# Designing a minibinder for an XRE family transcriptional regulator

The target is an XRE family transcriptional regulator from Flavobacteriales.

Target sequence: MKSIAFGKRLTEVRKDKKMSQDEVGKLVGVHAAVIGRYEREEVKPSIEMATQLAEVLEISLDYLVGSTDVLLEKSIVSKILDTQKLKENDRQHVFALLDAFNKLNCNL

Starting binder sequence: SPEFEEVVRLNHAFHDSLVRQIAASGLPEAPGLLRALDRIERELRRAHRRGSPRGFYEVFLGLYDVQLAFHDAEAQ

Structure prediction before any mutation:
């Protein structure tokens, strides 16, 4: 999975709110170095940690993770987000498979 | 696993839905799209034999590409 969108998004939002890595870390209960690792994508946060980060930064979880589970490739995310061009029944097949792959929770 | 079997079922359903729609479409692109779906069906069977989640993921991406091509052909 390419997780570059999460780390970059985290950095962008944090800087937009004029917060240091230390300030964010204190609010979510981790050392500043851990925030740095998330931003460089050296370690992936748990869903619980990602939720806490979104809450602290006052954004939706969907915005922070780019509207998909962090386990999916960014290229598939980009491809799928363009489903608005499709008929409703066609979109249902796509969304059902995305959900099934997400529940499968395997390394793709 | 139940999660894997759901992926299998949904890929078959998606494939079958596209076959039906494209076969009924009357589009000049239909034979080419149906040939693509025949190839994907073989890949679907191969992925099933191997028990390969990545194989089913690649099938899904192929089906989505066919769906977009079908949509574009309908818009012509």
């Amino acid at each position: 999975m390419k997780s570059i969108a999460f780390g970059k998004r985290l950095t962008e939002v944090r800087k937009d709110k004029k917060m240091s890595q230390d300030e964010v870390g204190k609010l979510v209960g981790v050392h500043a170095a851990v925030i740095g690792r998330y931003e460089r994508e050296e370690v992936k946060p748990s869903i619980e940690m990602a939720t806490q980060l979104a809450e602290v930064l006052e954004i939706s979880l969907d915005y922070l993770v780019g509207s998909t589970d962090v386990l999916l490739e960014k290229s598939i995310v980009s491809k799928i987000l363009d489903t608005q061009k499709l008929k409703e029944n066609d979109r249902q097949h796509v969304f059902a498979l995305l959900d099934a792959f997400n529940k499968l929770n395997c390394n793709l | 696993s139940p999660e894997f079997e759901e992926v299998v079922r949904l890929n078959h359903a998606f494939h079958d839905s596209l076959v039906r729609q494209i076969a009924a479409s009357g589009l000049p692109e239909a034979p080419g799209l149906l040939r693509a779906l025949d190839r994907i069906e073989r890949e679907l069977r191969r992925a099933h034999r191997r028990g390969s989640p990545r194989g089913f993921y690649e099938v899904f991406l192929g089906l989505y590409d066919v769906q977009l091509a079908f949509h574009d052909a309908e818009a012509q």

Every structure and binding effect described here is a computed prediction, and none has been measured.

## Round 1: Y57F

What happens when Y57F removes the hydroxyl from Tyr57, in the binder's third helix?

Result: The mutation is predicted to be tolerated, with no clear gain, so the starting design remains the current lead. Tyr57 rests against target Ile76, Phe101 and Leu108, whereas phenylalanine meets Leu72 and Phe101. Binder Pro53 also loses target Cys106, and binder Arg54 loses target Leu108. The new packing may roughly offset these losses.

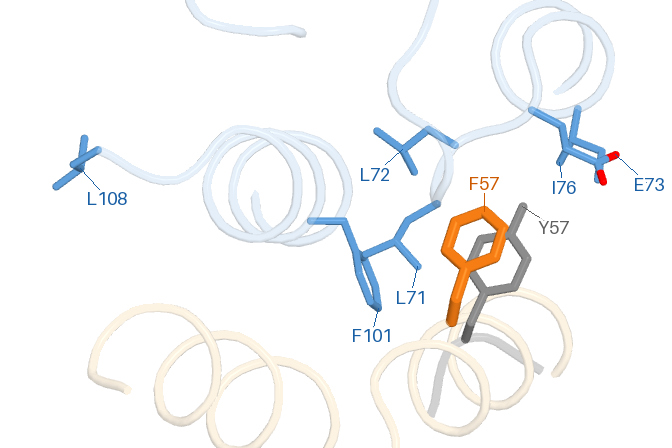
Y57F, with the old side chain in gray, the new one in orange and target residues, including Leu72, Ile76, Phe101 and Leu108, in blue. Only one of the repeated predictions is pictured each time, with dashes for its possible hydrogen bonds; the text follows the consensus of the predictions, so the two can differ.

## Round 2: R54V

How does the binder fare when R54V puts a short, branched side chain in helix 3?

Result: The predicted effect is negative. In the current lead, Arg54 lies against target Leu108 and hydrogen-bonds to its backbone. Valine's side chain cannot form that bond, a plausible cause, although the variant cannot be placed reliably on the target.

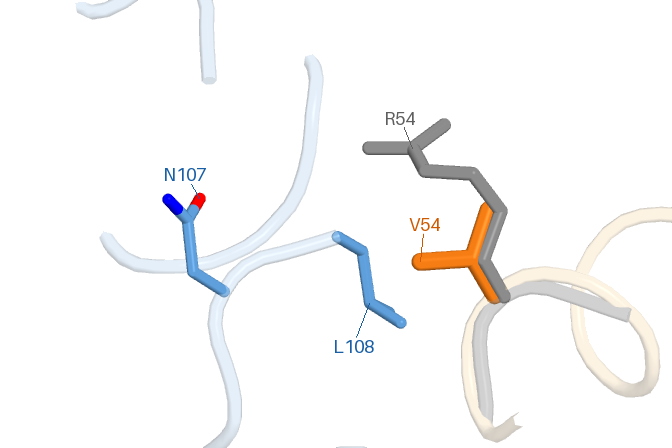
R54V laid onto the earlier design's pose, beside target Asn107 and Leu108.

## Round 3: L61Q

What does L61Q do by making a hydrophobic position in helix 3 polar?

Result: It is predicted to impair binding. Binder Leu61 only grazes target Ile76, and the variant's position is uncertain, so the contacts explain little. Leucine may help maintain a hydrophobic surface or the binder's own fold.

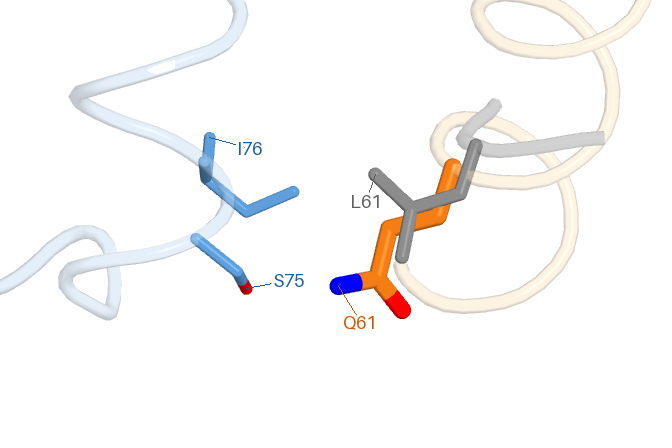
L61Q near target Ser75 and Ile76.

## Round 4: Q67F

What follows when Q67F exchanges an amide in helix 3 for an aromatic ring?

Result: The variant underperforms in silico. Binder Gln67 contacts target Leu86 and Asp90 and hydrogen-bonds to the Asp90 backbone. No dependable arrangement emerges with phenylalanine, whose rigid ring may be too bulky for this site.

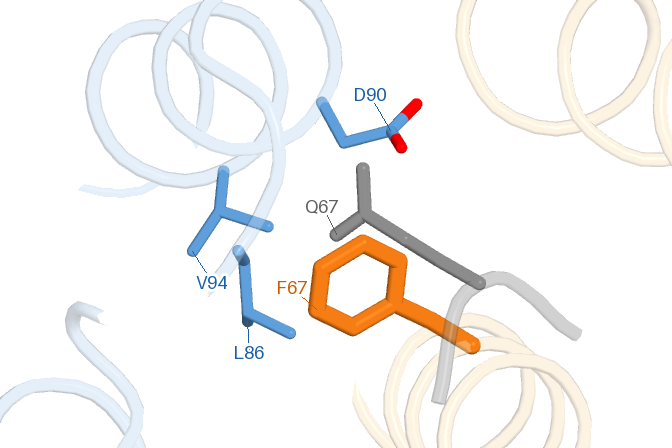
Q67F with target Leu86, Asp90 and Val94.

## Round 5: E6F

How does E6F, replacing an acid with a hydrophobic ring in helix 1, affect the design?

Result: This mutation is predicted to be damaging. Binder Glu6 makes only glancing contact with target Ala100, and the variant's complex is too uncertain to interpret. The contacts leave the decline unexplained.

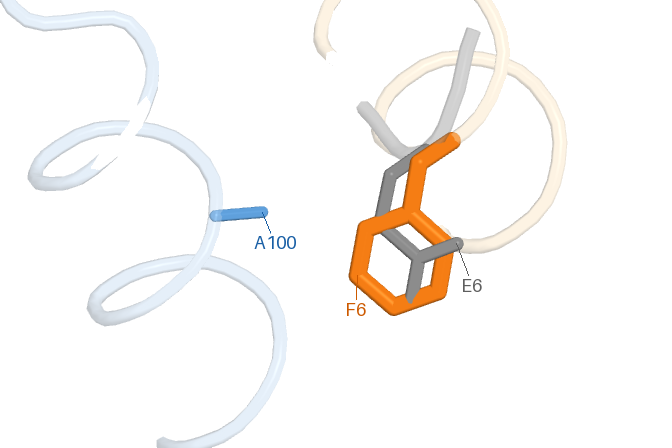
E6F laid onto the earlier design's pose, near target Ala100.

## Round 6: F4L

What changes when F4L trades a ring in helix 1 for a smaller hydrophobic group?

Result: Predicted binding is about the same, and the mutation is not carried forward. Both side chains sit against target Leu104, suggesting that this contact does not require a ring. Binder Glu3 loses target Lys103 and binder Pro53 loses target Leu104, at no evident cost.

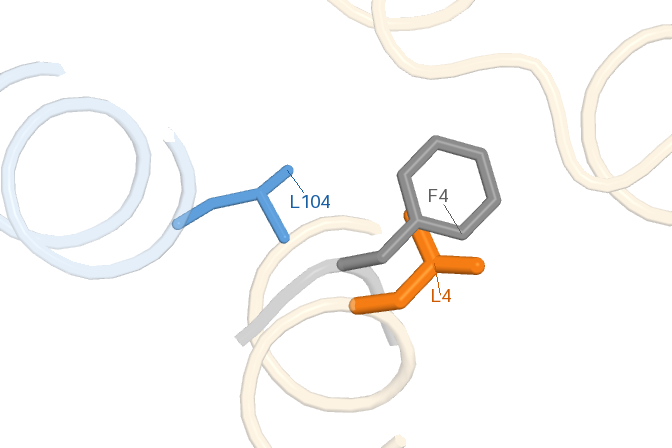
F4L beside target Leu104.

## Round 7: L10I

Does it matter when L10I swaps a helix 1 leucine for its isomer?

Result: The swap is predicted to impair binding. Binder Leu10 nestles against target Ala96 and Leu97, while the isoleucine variant has no trustworthy placement. Isoleucine branches closer to the backbone and favors helices less, so either shape or helix stability could be responsible.

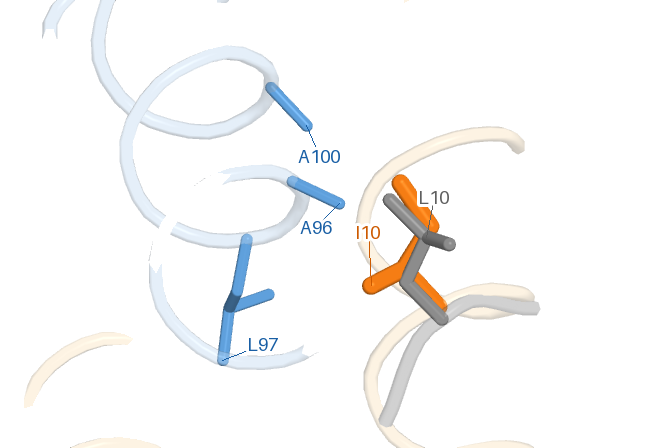
L10I with target Ala96, Leu97 and Ala100.

## Round 8: E3I

What is the effect of E3I, which removes a negative charge near the start of helix 1?

Result: The variant underperforms the current lead in silico. Binder Glu3 lies against target Lys103 and Leu104, but the contacts of isoleucine cannot be established. Glutamate may suit both the nearby lysine and the helix's amino end, where negative charge is generally stabilizing.

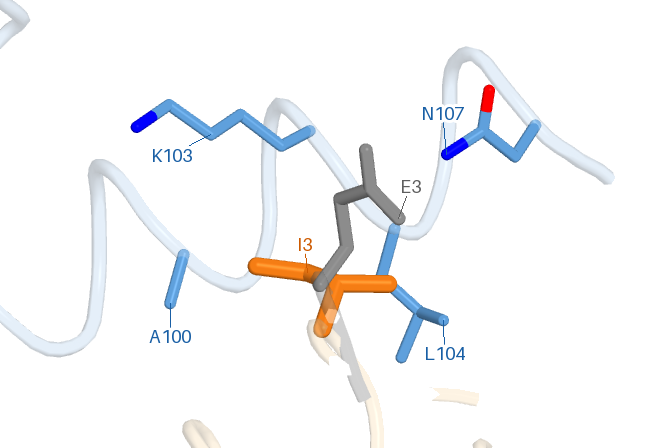
E3I with target Ala100, Lys103, Leu104 and Asn107.

## Round 9: E74D

What happens when E74D shortens an acidic side chain near the end of helix 3?

Result: The predicted effect is neutral, and the current lead keeps Glu74. Neither side chain holds a consistent contact with the target here, which probably explains why the length matters little.

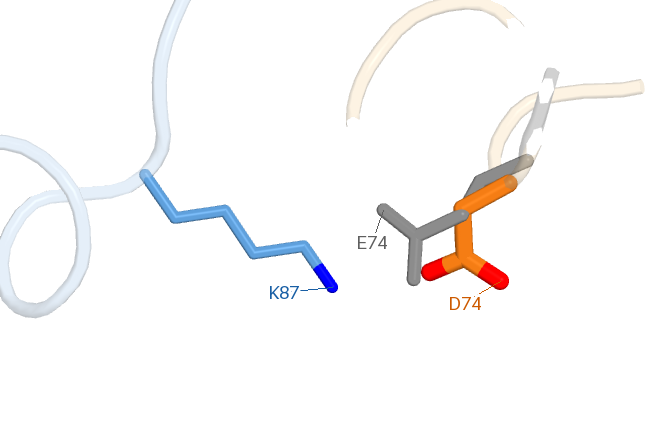
E74D near target Lys87.

## Round 10: V7G

How does the design respond when V7G removes a side chain from helix 1?

Result: The removal is predicted to be damaging. Binder Val7 fits against target Ala100 and Phe101. The variant's binding mode is unclear, but glycine would be expected to leave a gap there and loosen the helix.

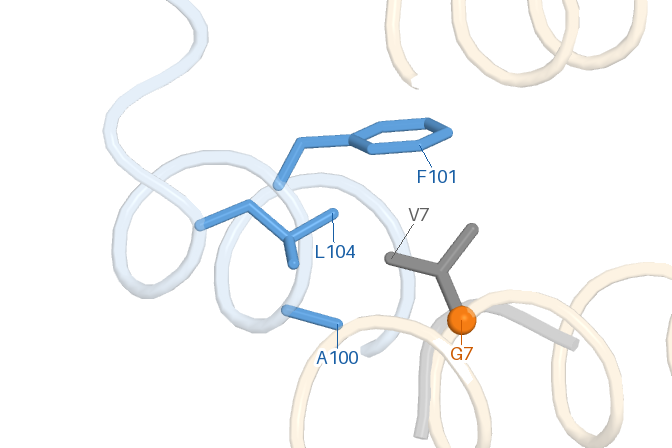
V7G with target Ala100, Phe101 and Leu104.

## Round 11: Y64I

What comes of Y64I, which replaces a large aromatic residue in helix 3 with a compact aliphatic one?

Result: It is predicted to improve binding, and this variant becomes the current lead. Tyr64 contacts target Lys79, Thr83 and Val94 and hydrogen-bonds to the Lys79 backbone. Isoleucine gives up that bond but still touches Lys79 and Val94.

Elsewhere, binder Leu68 gains target Thr83, and binder Asp72 forms a salt bridge with target Lys85. Binder Pro53 and Arg54 lose their packing against target Cys106 and Leu108, respectively. The smaller side chain may let the later turns of helix 3 settle more snugly.

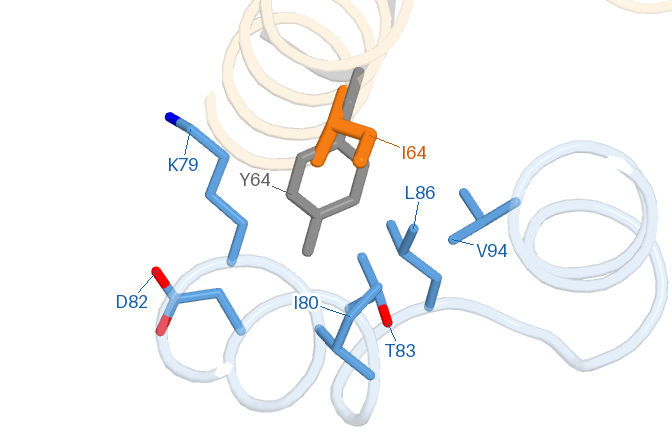
Y64I among target residues including Lys79, Thr83 and Val94.

## Round 12: Q67A

With Ile64 in place, what does Q67A do by trimming a helix 3 side chain to a methyl group?

Result: The variant outperforms in silico and becomes the current lead, carrying Y64I and Q67A. Alanine keeps glutamine's contact with target Leu86 but loses its hydrogen bond to the Asp90 backbone, and binder Leu68 parts from target Thr83.

New hydrogen bonds appear along helix 1, from binder Ser17 to target Asn89 and from binder Gln21 to target Lys87 and Asp90. Taken with Q67F, this suggests that a small residue at position 67 leaves room for other polar groups to engage.

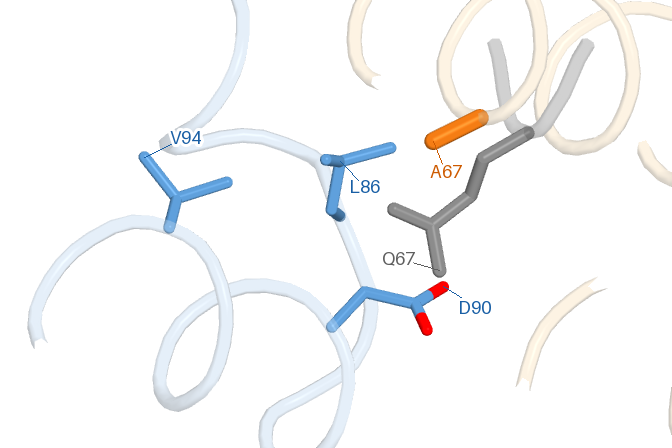
Q67A with target Leu86, Asp90 and Val94.

## Round 13: L68Y

How does L68Y, adding a ring and a hydroxyl to helix 3, compare with the current lead?

Result: Its predicted effect is negative, so Leu68 stays. Leucine touches target Asp82, Lys85 and Leu86. Tyrosine retains only Leu86 among these, while hydrogen-bonding to the target's Lys79 backbone. Binder His71 gains a bond to the backbone of target Lys85 but leaves Leu86, and binder Gln21 loses its bond to target Lys87. The new bonds apparently do not repay the disturbed fit.

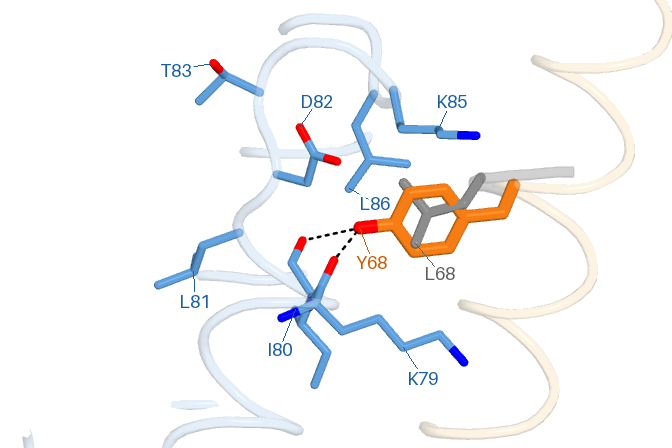
L68Y among target residues including Lys79, Asp82, Lys85 and Leu86.

## Round 14: F14K

What happens when F14K puts a flexible, positively charged side chain in place of a helix 1 ring?

Result: The mutation is predicted to be severely damaging. Binder Phe14 presses against target His93, Val94 and Leu97. Lysine keeps His93 and forms a salt bridge with target Asp90, but abandons both hydrophobic partners. Binder Ser17 also loses target Asn89 and His93, and binder Gln21 loses its bond to target Lys87. Covering the hydrophobic patch seems to matter much more than pairing charges.

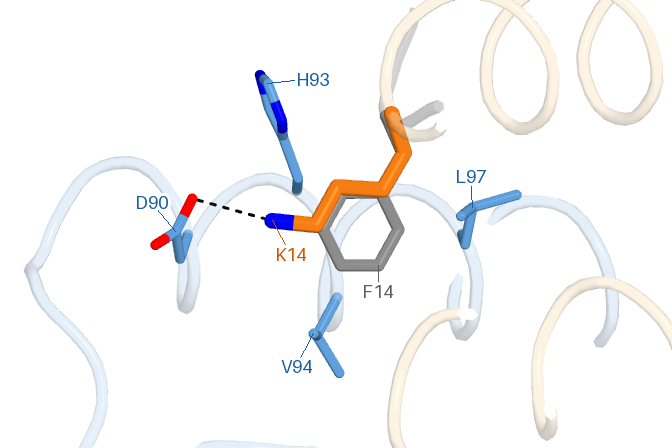
F14K with target Asp90, His93, Val94 and Leu97.

## Round 15: F14R

What does F14R do with arginine's broad, flat charged group at the same position?

Result: This variant underperforms by a wide margin in silico, and Phe14 is retained. Arginine contacts target Asp90 and His93 and makes a salt bridge with Asp90, yet misses phenylalanine's partners Val94 and Leu97. Binder Ser17 and Gln21 lose the same contacts as with lysine, reinforcing the inference that this site prefers a nonpolar surface.

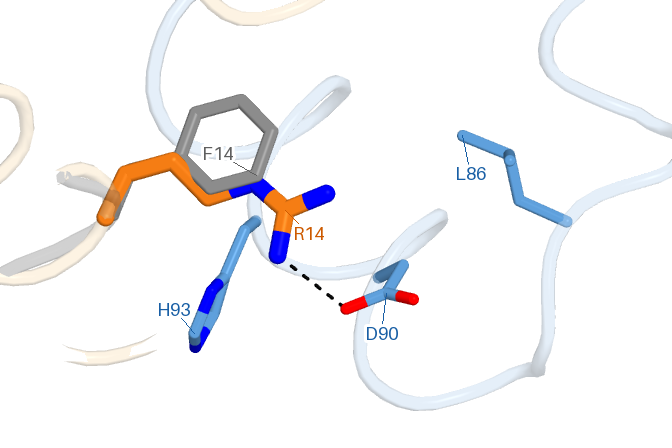
F14R, with the old binder laid onto the new pose, near target Leu86, Asp90 and His93.

## Round 16: D72K

What is the consequence of reversing a charge late in helix 3 with D72K?

Result: The reversal is predicted to be tolerated, without displacing the current lead. Binder Asp72 forms a salt bridge with target Lys85, whereas the new lysine finds no lasting partner on the target. The bridge probably contributes little, as is common for charge pairs exposed to water.

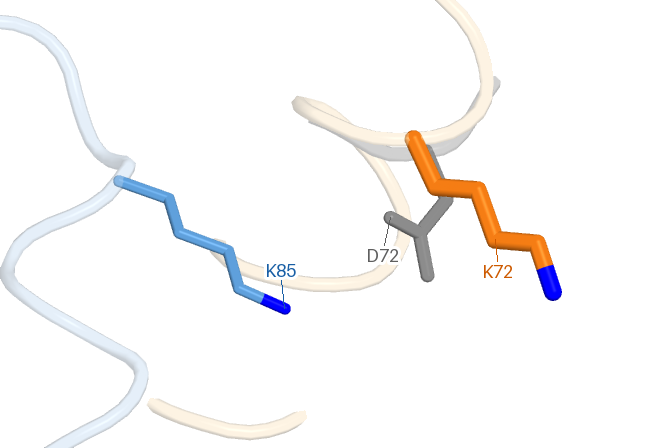
D72K beside target Lys85.

## Round 17: Y57F

How does Y57F fare in helix 3 now that the binder carries Ile64 and Ala67?

Result: Here it is predicted to be advantageous, and it joins the current lead. In this background, Tyr57 contacts only target Phe101. Phenylalanine keeps that partner and adds target Val70, perhaps because a ring without a hydroxyl better suits these nonpolar neighbors. The same mutation is neutral in round 1, so its value appears to depend on the rest of the interface.

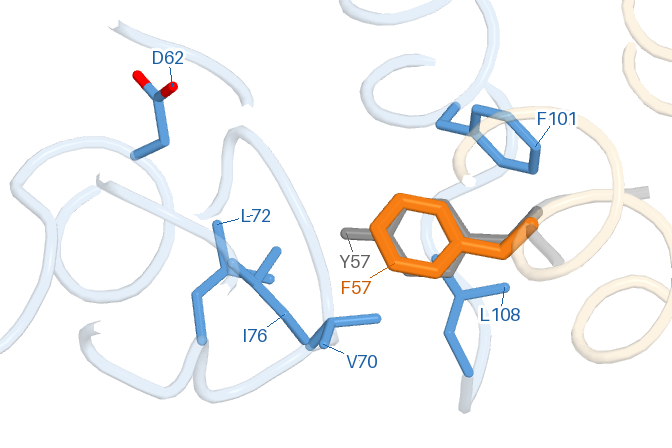
Y57F among target residues including Val70, Leu72, Ile76 and Phe101.

## Round 18: F14W

What follows when F14W enlarges the aromatic side chain at position 14 in helix 1?

Result: Predicted binding is essentially unchanged, so the current lead keeps Phe14. Tryptophan preserves the contacts with target His93 and Val94 and gives up Leu97, while touching and hydrogen-bonding to Asp90. Binder Ser17 loses target His93, and binder Ile64 loses target Val94. Unlike lysine or arginine, tryptophan still covers part of the hydrophobic patch, which may let gains and losses balance.

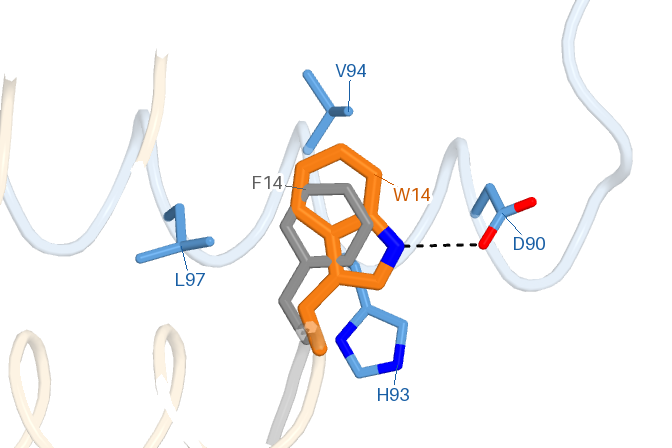
F14W with target Asp90, His93, Val94 and Leu97.

## The best design

The round 17 design, combining Y64I, Q67A and Y57F, is the best overall. It far outperforms the starting binder in silico, and its interface is modelled with confidence.

Final binder sequence: SPEFEEVVRLNHAFHDSLVRQIAASGLPEAPGLLRALDRIERELRRAHRRGSPRGFFEVFLGLIDVALAFHDAEAQ

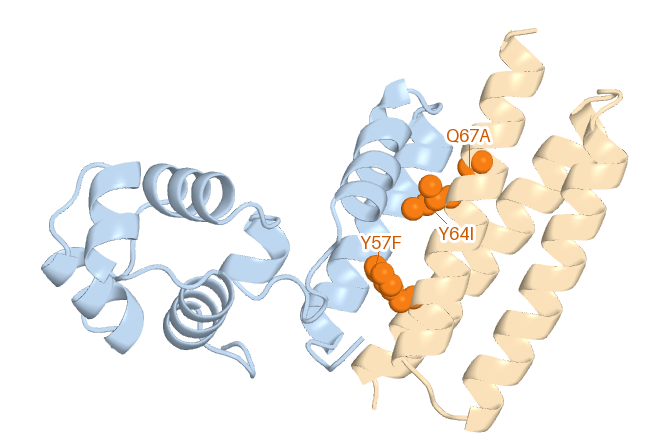
The whole final complex, with the target in pale blue, the binder in pale orange and the side chains that differ from the start as orange spheres.

## What this target wants from a binder

The predictions favor a hydrophobic face built from helices 1 and 3. In helix 1, binder Val7, Leu10 and Phe14 cover the target helix from His93 to Phe101. Position 14 does best with an aromatic ring, position 10 prefers leucine to isoleucine, and position 4 accepts phenylalanine or leucine.

In helix 3, binder Phe56, Phe57 and Phe60 gather around target Phe101, although only position 57 is tested. Further along the binder, the favored residues are leucine at 61, isoleucine at 64, alanine at 67 and leucine at 68, which together meet target Ile76, Lys79 and Leu86. Compact side chains fare better than rings at 64, 67 and 68.

Polar contacts complete the modelled interface: binder Ser17 and Gln21 hydrogen-bond to target Asn89 and Asp90, while binder Asp65, Asp72 and Glu74 pair with target Lys79, Lys85 and Lys87, respectively. The Asp72 bridge appears dispensable.

Above all, the predictions argue against a positive charge at binder position 14. They also disfavor glycine at 7, glutamine at 61, and the hydrophobic replacements tried for binder Glu3, Glu6 and Arg54. They favor preserving well-fitted hydrophobic packing over trading it for an extra hydrogen bond or salt bridge.